The target is a bacterial lipid/polyisoprenoid-binding YceI-like domain-containing protein.

Target sequence: MYTVSGNNRVDFTAYAPMHTFRGWAEQGFSGTIDADFEKGTLRTMEAAVNTLDFTTGDDERTRAMSDYFDFPAHPRSSFVMTQCRSLAKAGSGYKAEITGILDFAGIRRQLPLTCMLIMQKEHIDLALTFKWSFKAYGLKAPRLLFLKVKDIVDIRVHLEFYAKEGE

Starting minibinder sequence: GKLSKKELLEKLSQMSVDEQVEYFIELILDKENFEEEDISEEDLEDSEYEIEKYGTDPDYLRFVVLLVNKPN

Predicted complex (target, then binder):
């Protein structure tokens, strides 16, 4: 069994009419992986992050984002795997095709993911990207007349998972 | 005349957040027609809903300007 520790980060990139803007979280993570890599079995994969740890690099915009998603009422976002479709060796680790439930801003949706698990000496690096959609979560992208944030937001995730003592 | 998306973006690039808020208040009250070939029916409906619900509330407009038009 492995748990989130070390250095972790989630980045998002949103596309506005005159620029891109980015946000990220570098703390507030938790999560576990329970797997038997020798047998090719991934039993559990879950992660969460504090929504109030997200920033956009600008205090006013970060507050606007937090208000838009009502992060104080939804202080954690989480993903819980419900199915592992495949776990196959890839280079120095594994490529996992999984499906799970993303709970974001109080809204739960099924999310298929492709994850790269890179086996390091003392931990596993999990890396993935996916596209997130305002509409898929019952939301409207922020807009000002016909000037709007694009519906699709690019997400990048890097998490470090460390083995429990004696594993 | 009509104000194109390109002309609007050029004007906005020269404005502070507060100036943008004031400018959008004027646009909404003046009911200028925008010329934009790619405006979808959904975008028009969403824009009309926003105007109908919030009108020219400067606090709301500042909130949206920060999300839509403020660069990193």
């Amino acid at each position: 069994m492995y748990t989130v520790s070390g250095n972790n980060r989630v980045d998002f990139t949103a596309y506005a009419p005159m620029h891109t803007f980015r946000g990220w979280a570098e703390q507030g993570f938790s999560g576990t992986i329970d797997a038997d890599f020798e047998k090719g079995t991934l039993r559990t994969m879950e992660a969460a992050v504090n929504t109030l740890d997200f920033t956009t690099g600008d205090d006013e915009r970060t507050r606007a984002m937090s208000d838009y998603f009502d992060f104080p009422a939804h202080p954690r976002s989480s993903f819980v795997m419900t199915q592992c479709r495949s776990l196959a060796k890839a280079g120095s680790g594994y490529k996992a095709e999984i499906t799970g439930i993303l709970d974001f801003a109080g809204i739960r949706r099924q999310l298929p993911l492709t994850c790269m698990l890179i086996m390091q000496k003392e931990h596993i690096d999990l890396a993935l990207t996916f596209k997130w959609s305002f509409k898929a979560y019952g939301l409207k992208a922020p807009r000002l007349l016909f000037l709007k944030v694009k519906d699709i937001v690019d997400i990048r995730v890097h998490l470090e998972f460390y083995a429990k003592e004696g594993e | 005349g009509k104000l194109s998306k390109k002309e609007l973006l050029e004007k906005l690039s020269q404005m502070s957040v507060d100036e943008q808020v004031e400018y959008f208040i004027e646009l909404i009250l003046d009911k200028e027609n925008f010329e934009e070939e790619d405006i979808s029916e959904e975008d028009l409906e969403d824009s009309e809903y926003e105007i109908e619900k919030y009108g020219t509330d400067p606090d709301y407009l500042r909130f949206v300007v920060l999300l839509v038009n403020k660069p990193n």

Every structure and binding outcome described here comes from computational prediction, not from measurement.

The first variant makes three substitutions in the starting design, our initial reference: E50R, L66Y and V68R. In binder helix 4, Val68 sits against the target's Pro17, Pro142, Arg143 and Leu147, and Leu66 against its Glu60, while Glu50 in helix 3 only grazes the target. Predicted binding is much weaker, and the variant is dropped. It cannot be placed reliably on the target. Forcing a long, charged arginine into valine's largely nonpolar site is a plausible cause, though any of the three could contribute.

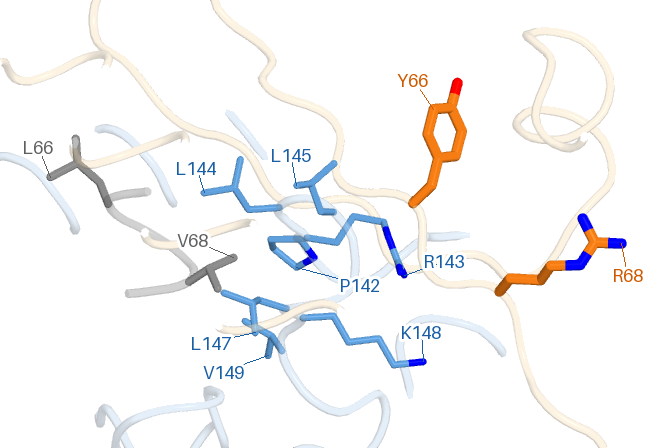
V68R and L66Y overlaid on the reference pose, with old side chains gray, new ones orange and target residues, including Pro142, Arg143 and Leu147, blue. The close-ups each come from a single predicted structure, whose polar contacts are dashed; the text follows the consensus of the predictions, so the two can differ.

V64Q changes a helix 4 valine that touches target Leu144. The substitution is predicted to be beneficial, and this variant becomes the reference. Glutamine keeps the Leu144 contact and adds a hydrogen bond to the backbone of target Arg143, which may explain the gain. Nearby, binder Leu66 and Leu67 reach target Arg61 and Phe21, respectively.

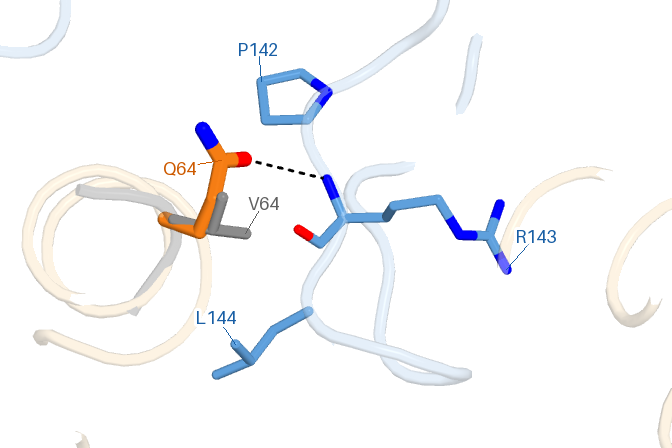
V64Q beside target Pro142, Arg143 and Leu144.

Next come L9D, Y60E and R62L together. Leu9 in binder helix 1 rests on target Pro17, Met18 and Leu147; in helix 4, Tyr60 brushes target Arg143 and Arg62 forms a salt bridge with target Glu60. The combination is predicted to be strongly deleterious and is discarded. No dependable binding geometry emerges. A charge in a hydrophobic patch and a lost salt bridge could both be costly.

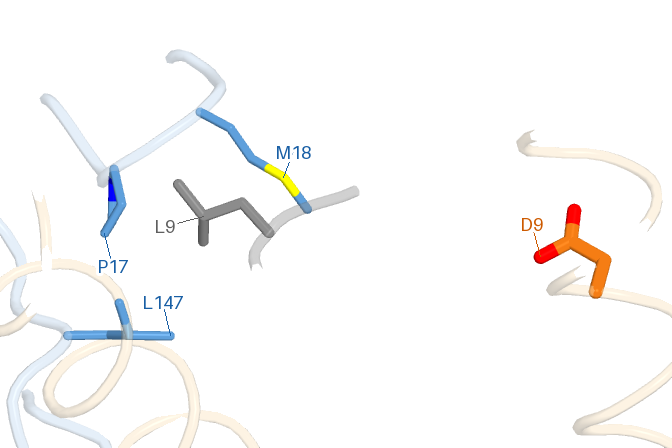
L9D superimposed on the reference pose, with target Pro17, Met18 and Leu147.

F24E and E50A replace Phe24 of binder helix 2, which lies against target Leu144 and Leu145, and Glu50, which now contacts target Arg143. The reference stays, as predicted binding is far weaker. The variant's placement is uncertain, but a carboxylate is probably a poor substitute for an aromatic ring covering two leucines. The share due to E50A is unknown.

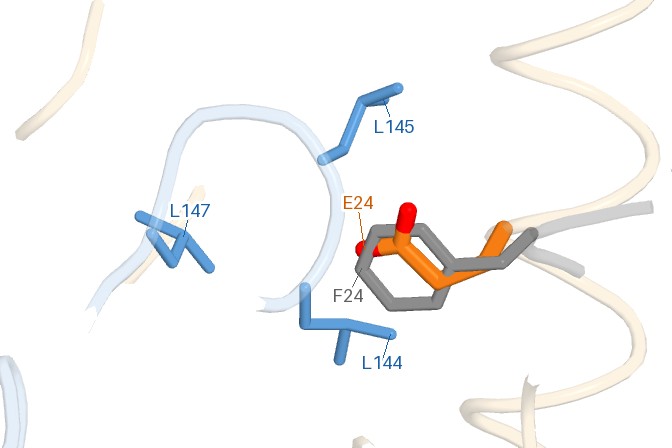
F24E with target Leu144, Leu145 and Leu147.

At the binder's C-terminus, N72Y replaces an asparagine that hydrogen-bonds to target Arg61 and the backbone of target Arg22. This is predicted to be neutral and is not kept. Tyrosine loses those bonds and only skims Arg61, suggesting that they add little, as is common at an exposed chain end.

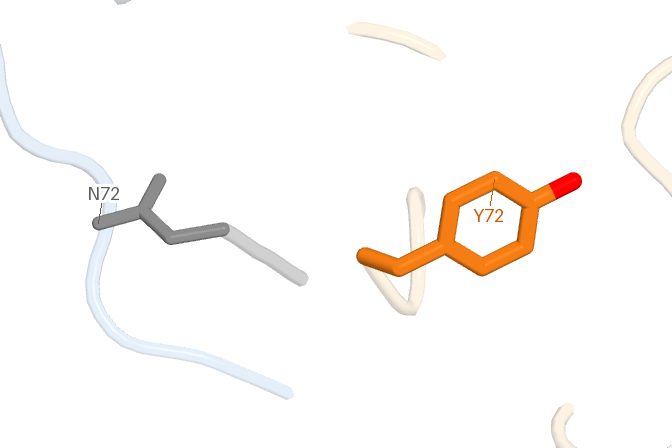
N72Y with the reference binder overlaid on the new pose and no target residue near enough to draw.

D43Y and K70N each remove a binder charge. Asp43 in helix 3 pairs with target Arg143 and Lys148, while Lys70 in the tail pairs with target Asp58 and makes backbone hydrogen bonds to target His19 and Arg61. Predicted binding is weaker, so neither is retained. The new contacts cannot be read with confidence, though losing complementary charges is a reasonable explanation.

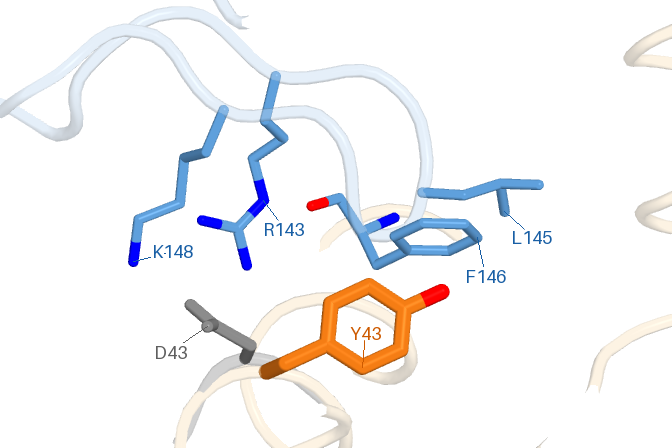
D43Y near target Arg143, Leu145, Phe146 and Lys148.

In helix 3, S47I replaces a small polar residue that touches target Leu145. Predicted binding is stronger, and Ile47 enters the reference. It contacts target Arg143 and Phe146 as well as Leu145. The branched hydrocarbon probably buries more of this target loop, outweighing hydrogen bonds lost at binder Asp43 and Asn72.

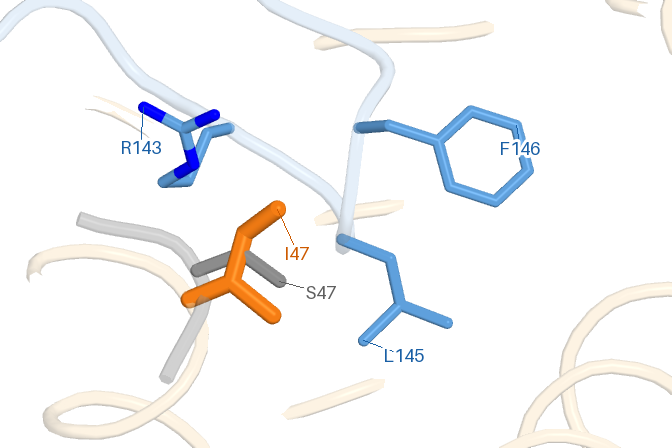
S47I with target Arg143, Leu145 and Phe146.

F63I and N69V both fall in helix 4, where Phe63 meets target Ala64 and Asp67, and Asn69 meets target Met18. The pair is predicted to be beneficial, and both are carried forward. Ile63 keeps only the Ala64 contact and Val69 scarcely reaches the target, but binder Val68 gains contact with target Pro17, and Asn72 regains its bond to target Arg61. The helix may seat better, although the contacts give no clear explanation.

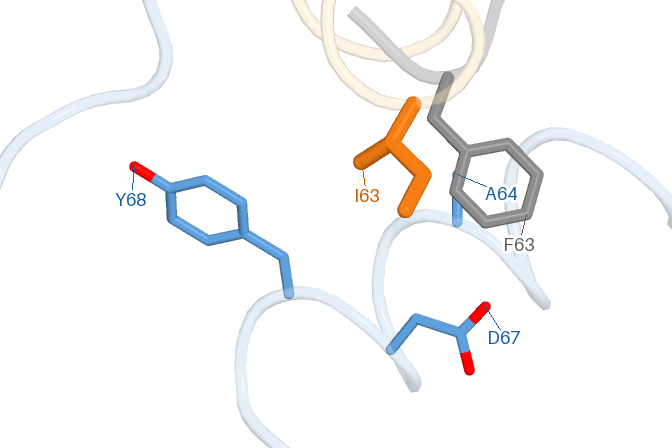
F63I facing target Ala64, Asp67 and Tyr68.

Another variant combines F24W, E50Y and N72H. In the reference binder, Phe24 covers target Leu144 and Leu145, Glu50 touches target Arg143, and Asn72 hydrogen-bonds to target Thr20 and Arg61. Predicted binding is about the same, and the reference stands. Trp24 additionally reaches target Leu147, and Tyr50 bonds to the backbone of target Lys140 and Ala141, while binder Leu27 loses target Leu145. New contacts need not yield a net gain.

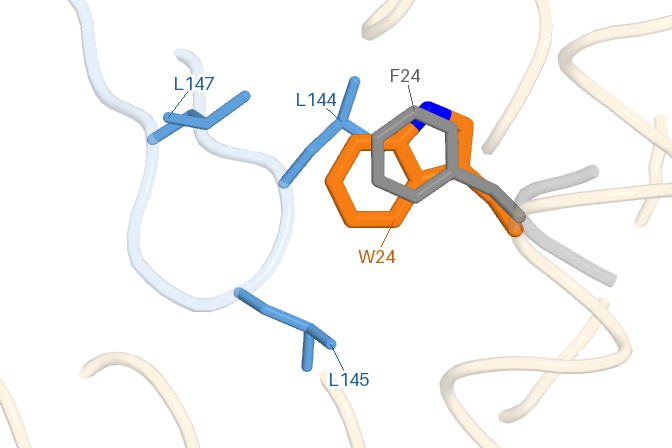
F24W beside target Leu144, Leu145 and Leu147.

D46N and V65I alter Asp46 in binder helix 3, salt-bridged to target Lys140 and Arg143, and Val65 in helix 4, which touches target Leu144. Together they are predicted to be highly deleterious and are set aside. The modelled complex is too uncertain to interpret. Asparagine preserves shape but removes the charge, and isoleucine's extra carbon may crowd a close fit; either could matter.

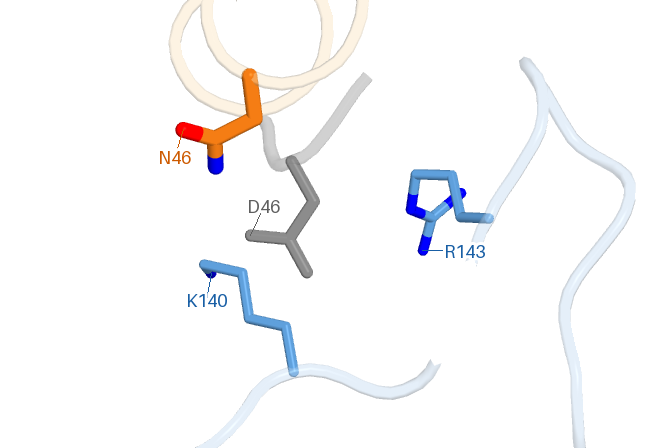
D46N laid over the reference pose, with target Lys140 and Arg143.

F34Y adds a hydroxyl to a binder loop residue that contacts target Leu145 and Phe146. The predicted effect is neutral, so the reference keeps phenylalanine. Tyrosine holds on to Leu145 alone, which suggests that the Phe146 contact is dispensable from this position.

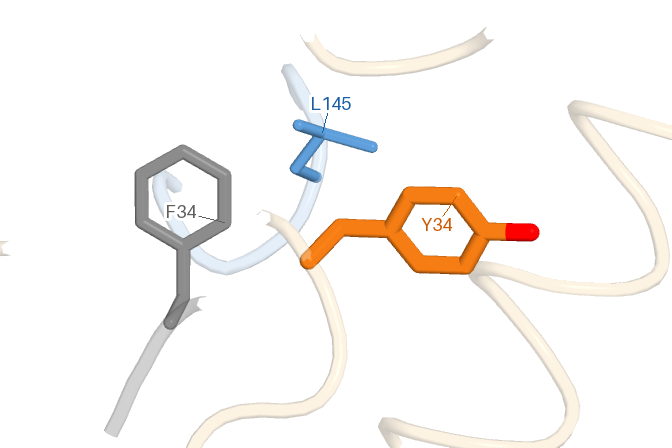
F34Y and target Leu145, with the reference binder overlaid on the new pose.

R62N and L66G shorten two helix 4 side chains: Arg62, the partner of target Glu60, and Leu66, which lies on target Glu60 and Ala64. With predicted binding weaker, both are rejected. Asn62 makes no consistent contact and Gly66 hardly any, and a new salt bridge from binder Lys70 to Glu60 apparently fails to compensate. Glycine may also destabilize the helix.

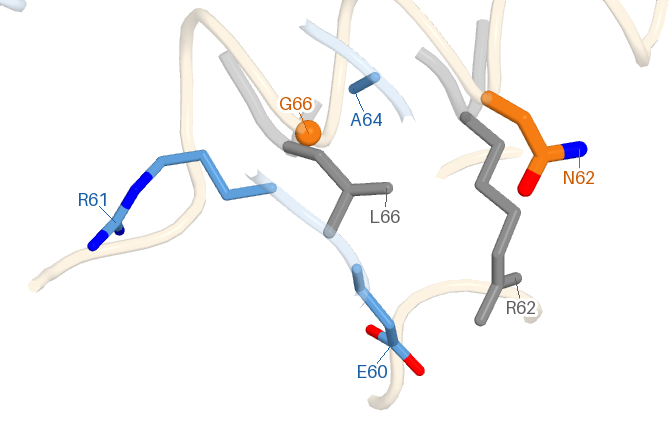
L66G and R62N opposite target Glu60, Arg61 and Ala64.

In helix 1, L8M exchanges a leucine resting on target Phe146 and Leu147. Predicted binding is essentially unchanged, and Leu8 stays. Methionine touches only Leu147, but as another hydrophobic residue of similar size it seems to serve about equally well.

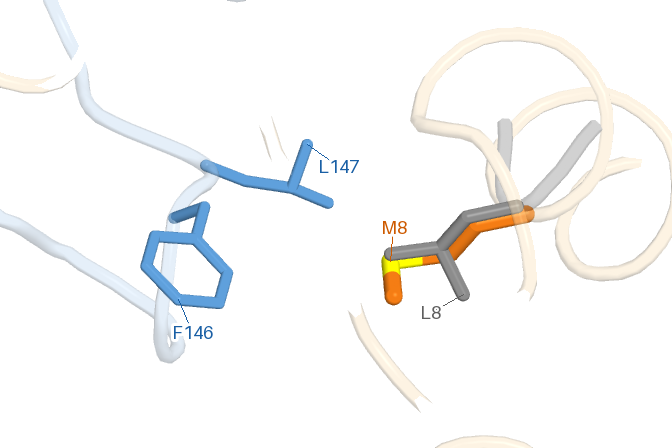
L8M with target Phe146 and Leu147.

I47E, E50W and R62Y are tested together. Binder Ile47 contacts target Arg143, Leu145 and Phe146, Glu50 touches the same arginine, and Arg62 pairs with target Glu60. Predicted binding is much weaker, and none is adopted. Glu47 loses Arg143 but remains against the two hydrophobic residues, Trp50 lies along target Lys140 and Arg143, and Tyr62 replaces the salt bridge with a hydrogen bond. A charge on nonpolar surface and the missing ion pair are both likely costs.

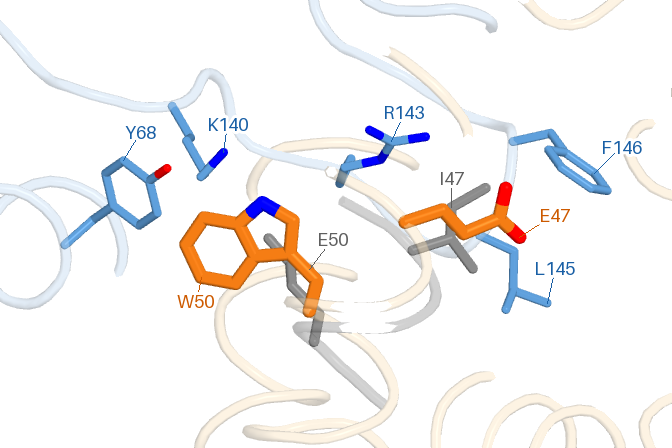
I47E and E50W among target Tyr68, Lys140, Arg143, Leu145 and Phe146.

The next variant carries K31P, F34Y and Q64V. In the binder loop, Lys31 has no persistent target contact and Phe34 touches target Leu145 and Phe146; in helix 4, Gln64 meets target Leu144 and bonds to the backbone of target Arg143. The set is predicted to be beneficial and becomes the reference. Pro31 stays off the interface, and Tyr34 retains Leu145. Val64 gives up the hydrogen bond but contacts target Tyr68 alongside Leu144, while binder Ile63 gains target Asp67 and Tyr68.

Since F34Y alone is predicted to be neutral, the other two are likelier contributors. Glutamine outperforms valine in the starting design, so valine may suit the altered surroundings, which now include Ile63, or proline may help by stiffening the loop.

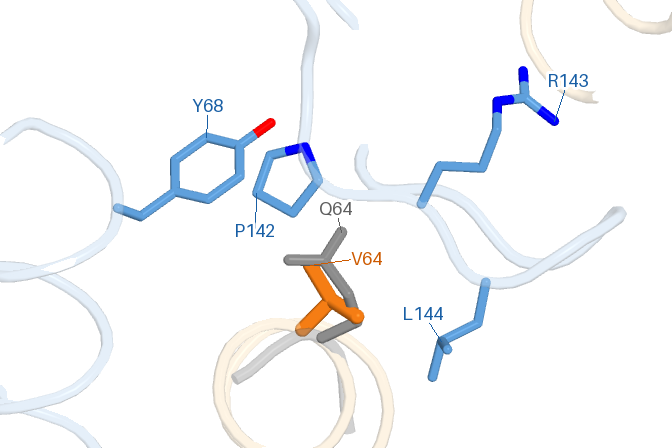
Q64V with target Tyr68, Pro142, Arg143 and Leu144.

L27R and I47E change Leu27 in binder helix 2, which touches target Leu145, and Ile47, which spans target Arg143, Leu145 and Phe146. This pair is predicted to be strongly deleterious, leaving the reference as it is. Both new side chains contact only Leu145, flanking it with charge. Both variants containing I47E fare badly, consistent with a hydrophobic preference at position 47, though neither isolates it.

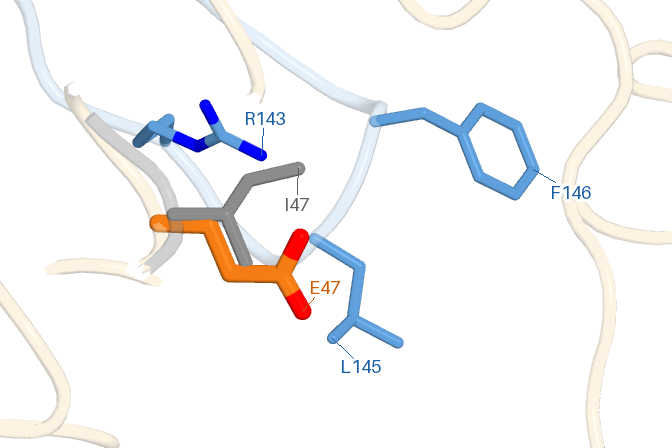
I47E next to target Arg143, Leu145 and Phe146.

I63R and V68I enlarge two helix 4 residues. Ile63 lies on target Ala64, Asp67 and Tyr68, and Val68 on target Pro17, Pro142, Arg143 and Leu147. Predicted binding is weaker, and the variant is dropped. All those contacts persist, and Ile68 adds target Leu144, so they do not explain the result. Crowding or partial burial of the arginine is possible.

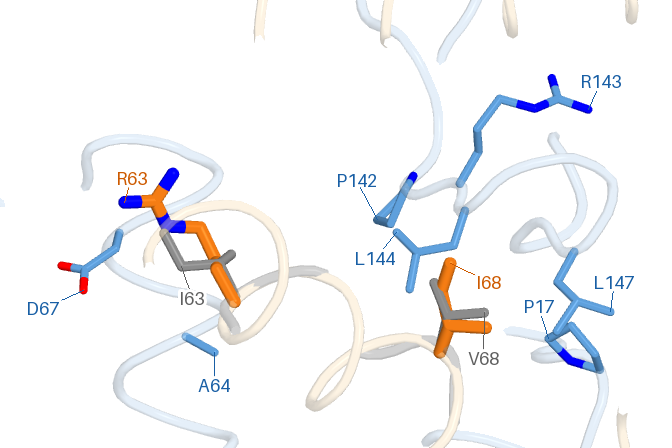
V68I and I63R with target residues including Pro17, Ala64, Asp67, Pro142 and Leu144.

Y34L and I63Y replace binder Tyr34, which touches target Leu145, and Ile63, which faces target Ala64, Asp67 and Tyr68. The substitutions are predicted to be deleterious and are not kept. Leu34 shifts to target Phe146, and Tyr63 loses Asp67. Binder Glu42, Tyr49 and Val64 also part from target Lys135, Lys140 and Tyr68, respectively, hinting at a wider disturbance of the fit.

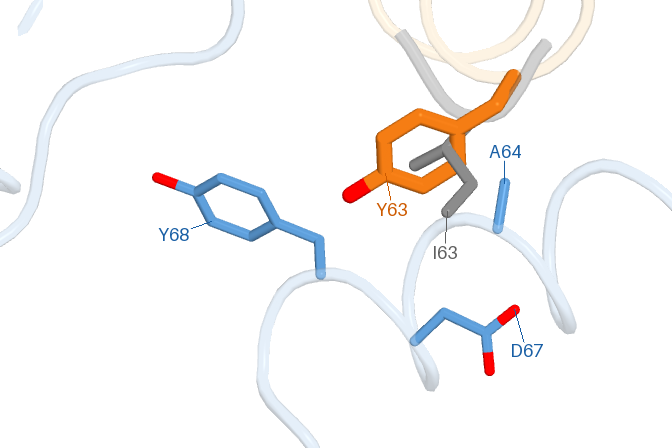
I63Y against target Ala64, Asp67 and Tyr68.

The best design overall carries K31P, F34Y, S47I, F63I and N69V, with position 64 back at its original valine. Its predicted binding is much stronger than that of the start, and its interface is modelled with confidence.

Final sequence: GKLSKKELLEKLSQMSVDEQVEYFIELILDPENYEEEDISEEDLEDIEYEIEKYGTDPDYLRIVVLLVVKPN

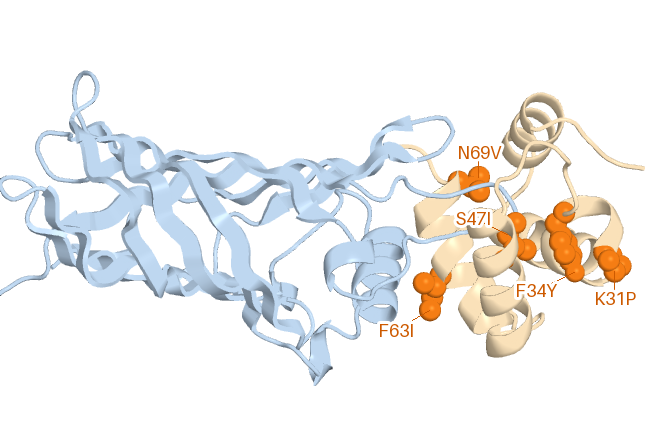
The whole final complex, with the target pale blue, the binder pale orange and side chains that differ from the start as orange spheres.

Above all, the predictions favor a hydrophobic surface around the target loop from Leu144 to Leu147. The binder supplies it through Leu8, Leu9, Phe24, Leu27, Tyr34, Ile47, Val64, Val65 and Val68, with Ile47 supported by a single substitution. Against the target helix bearing Ala64 and Tyr68, the favored design presents aliphatic Ile63, Leu66 and Leu67. Complementary charges border this core: binder Glu42, Asp43 and Asp46 meet target Lys135, Lys140, Arg143 and Lys148, while binder Arg62 and Lys70 meet target Glu60 and Asp58.

The binder tolerates methionine at 8, either phenylalanine or tyrosine at 34, and changes at 72. The predictions disfavor charges at its hydrophobic positions, loss of its salt bridges, glycine at 66 and bulkier residues at 63 or 68, although these cautions all rest on substitutions made in combination.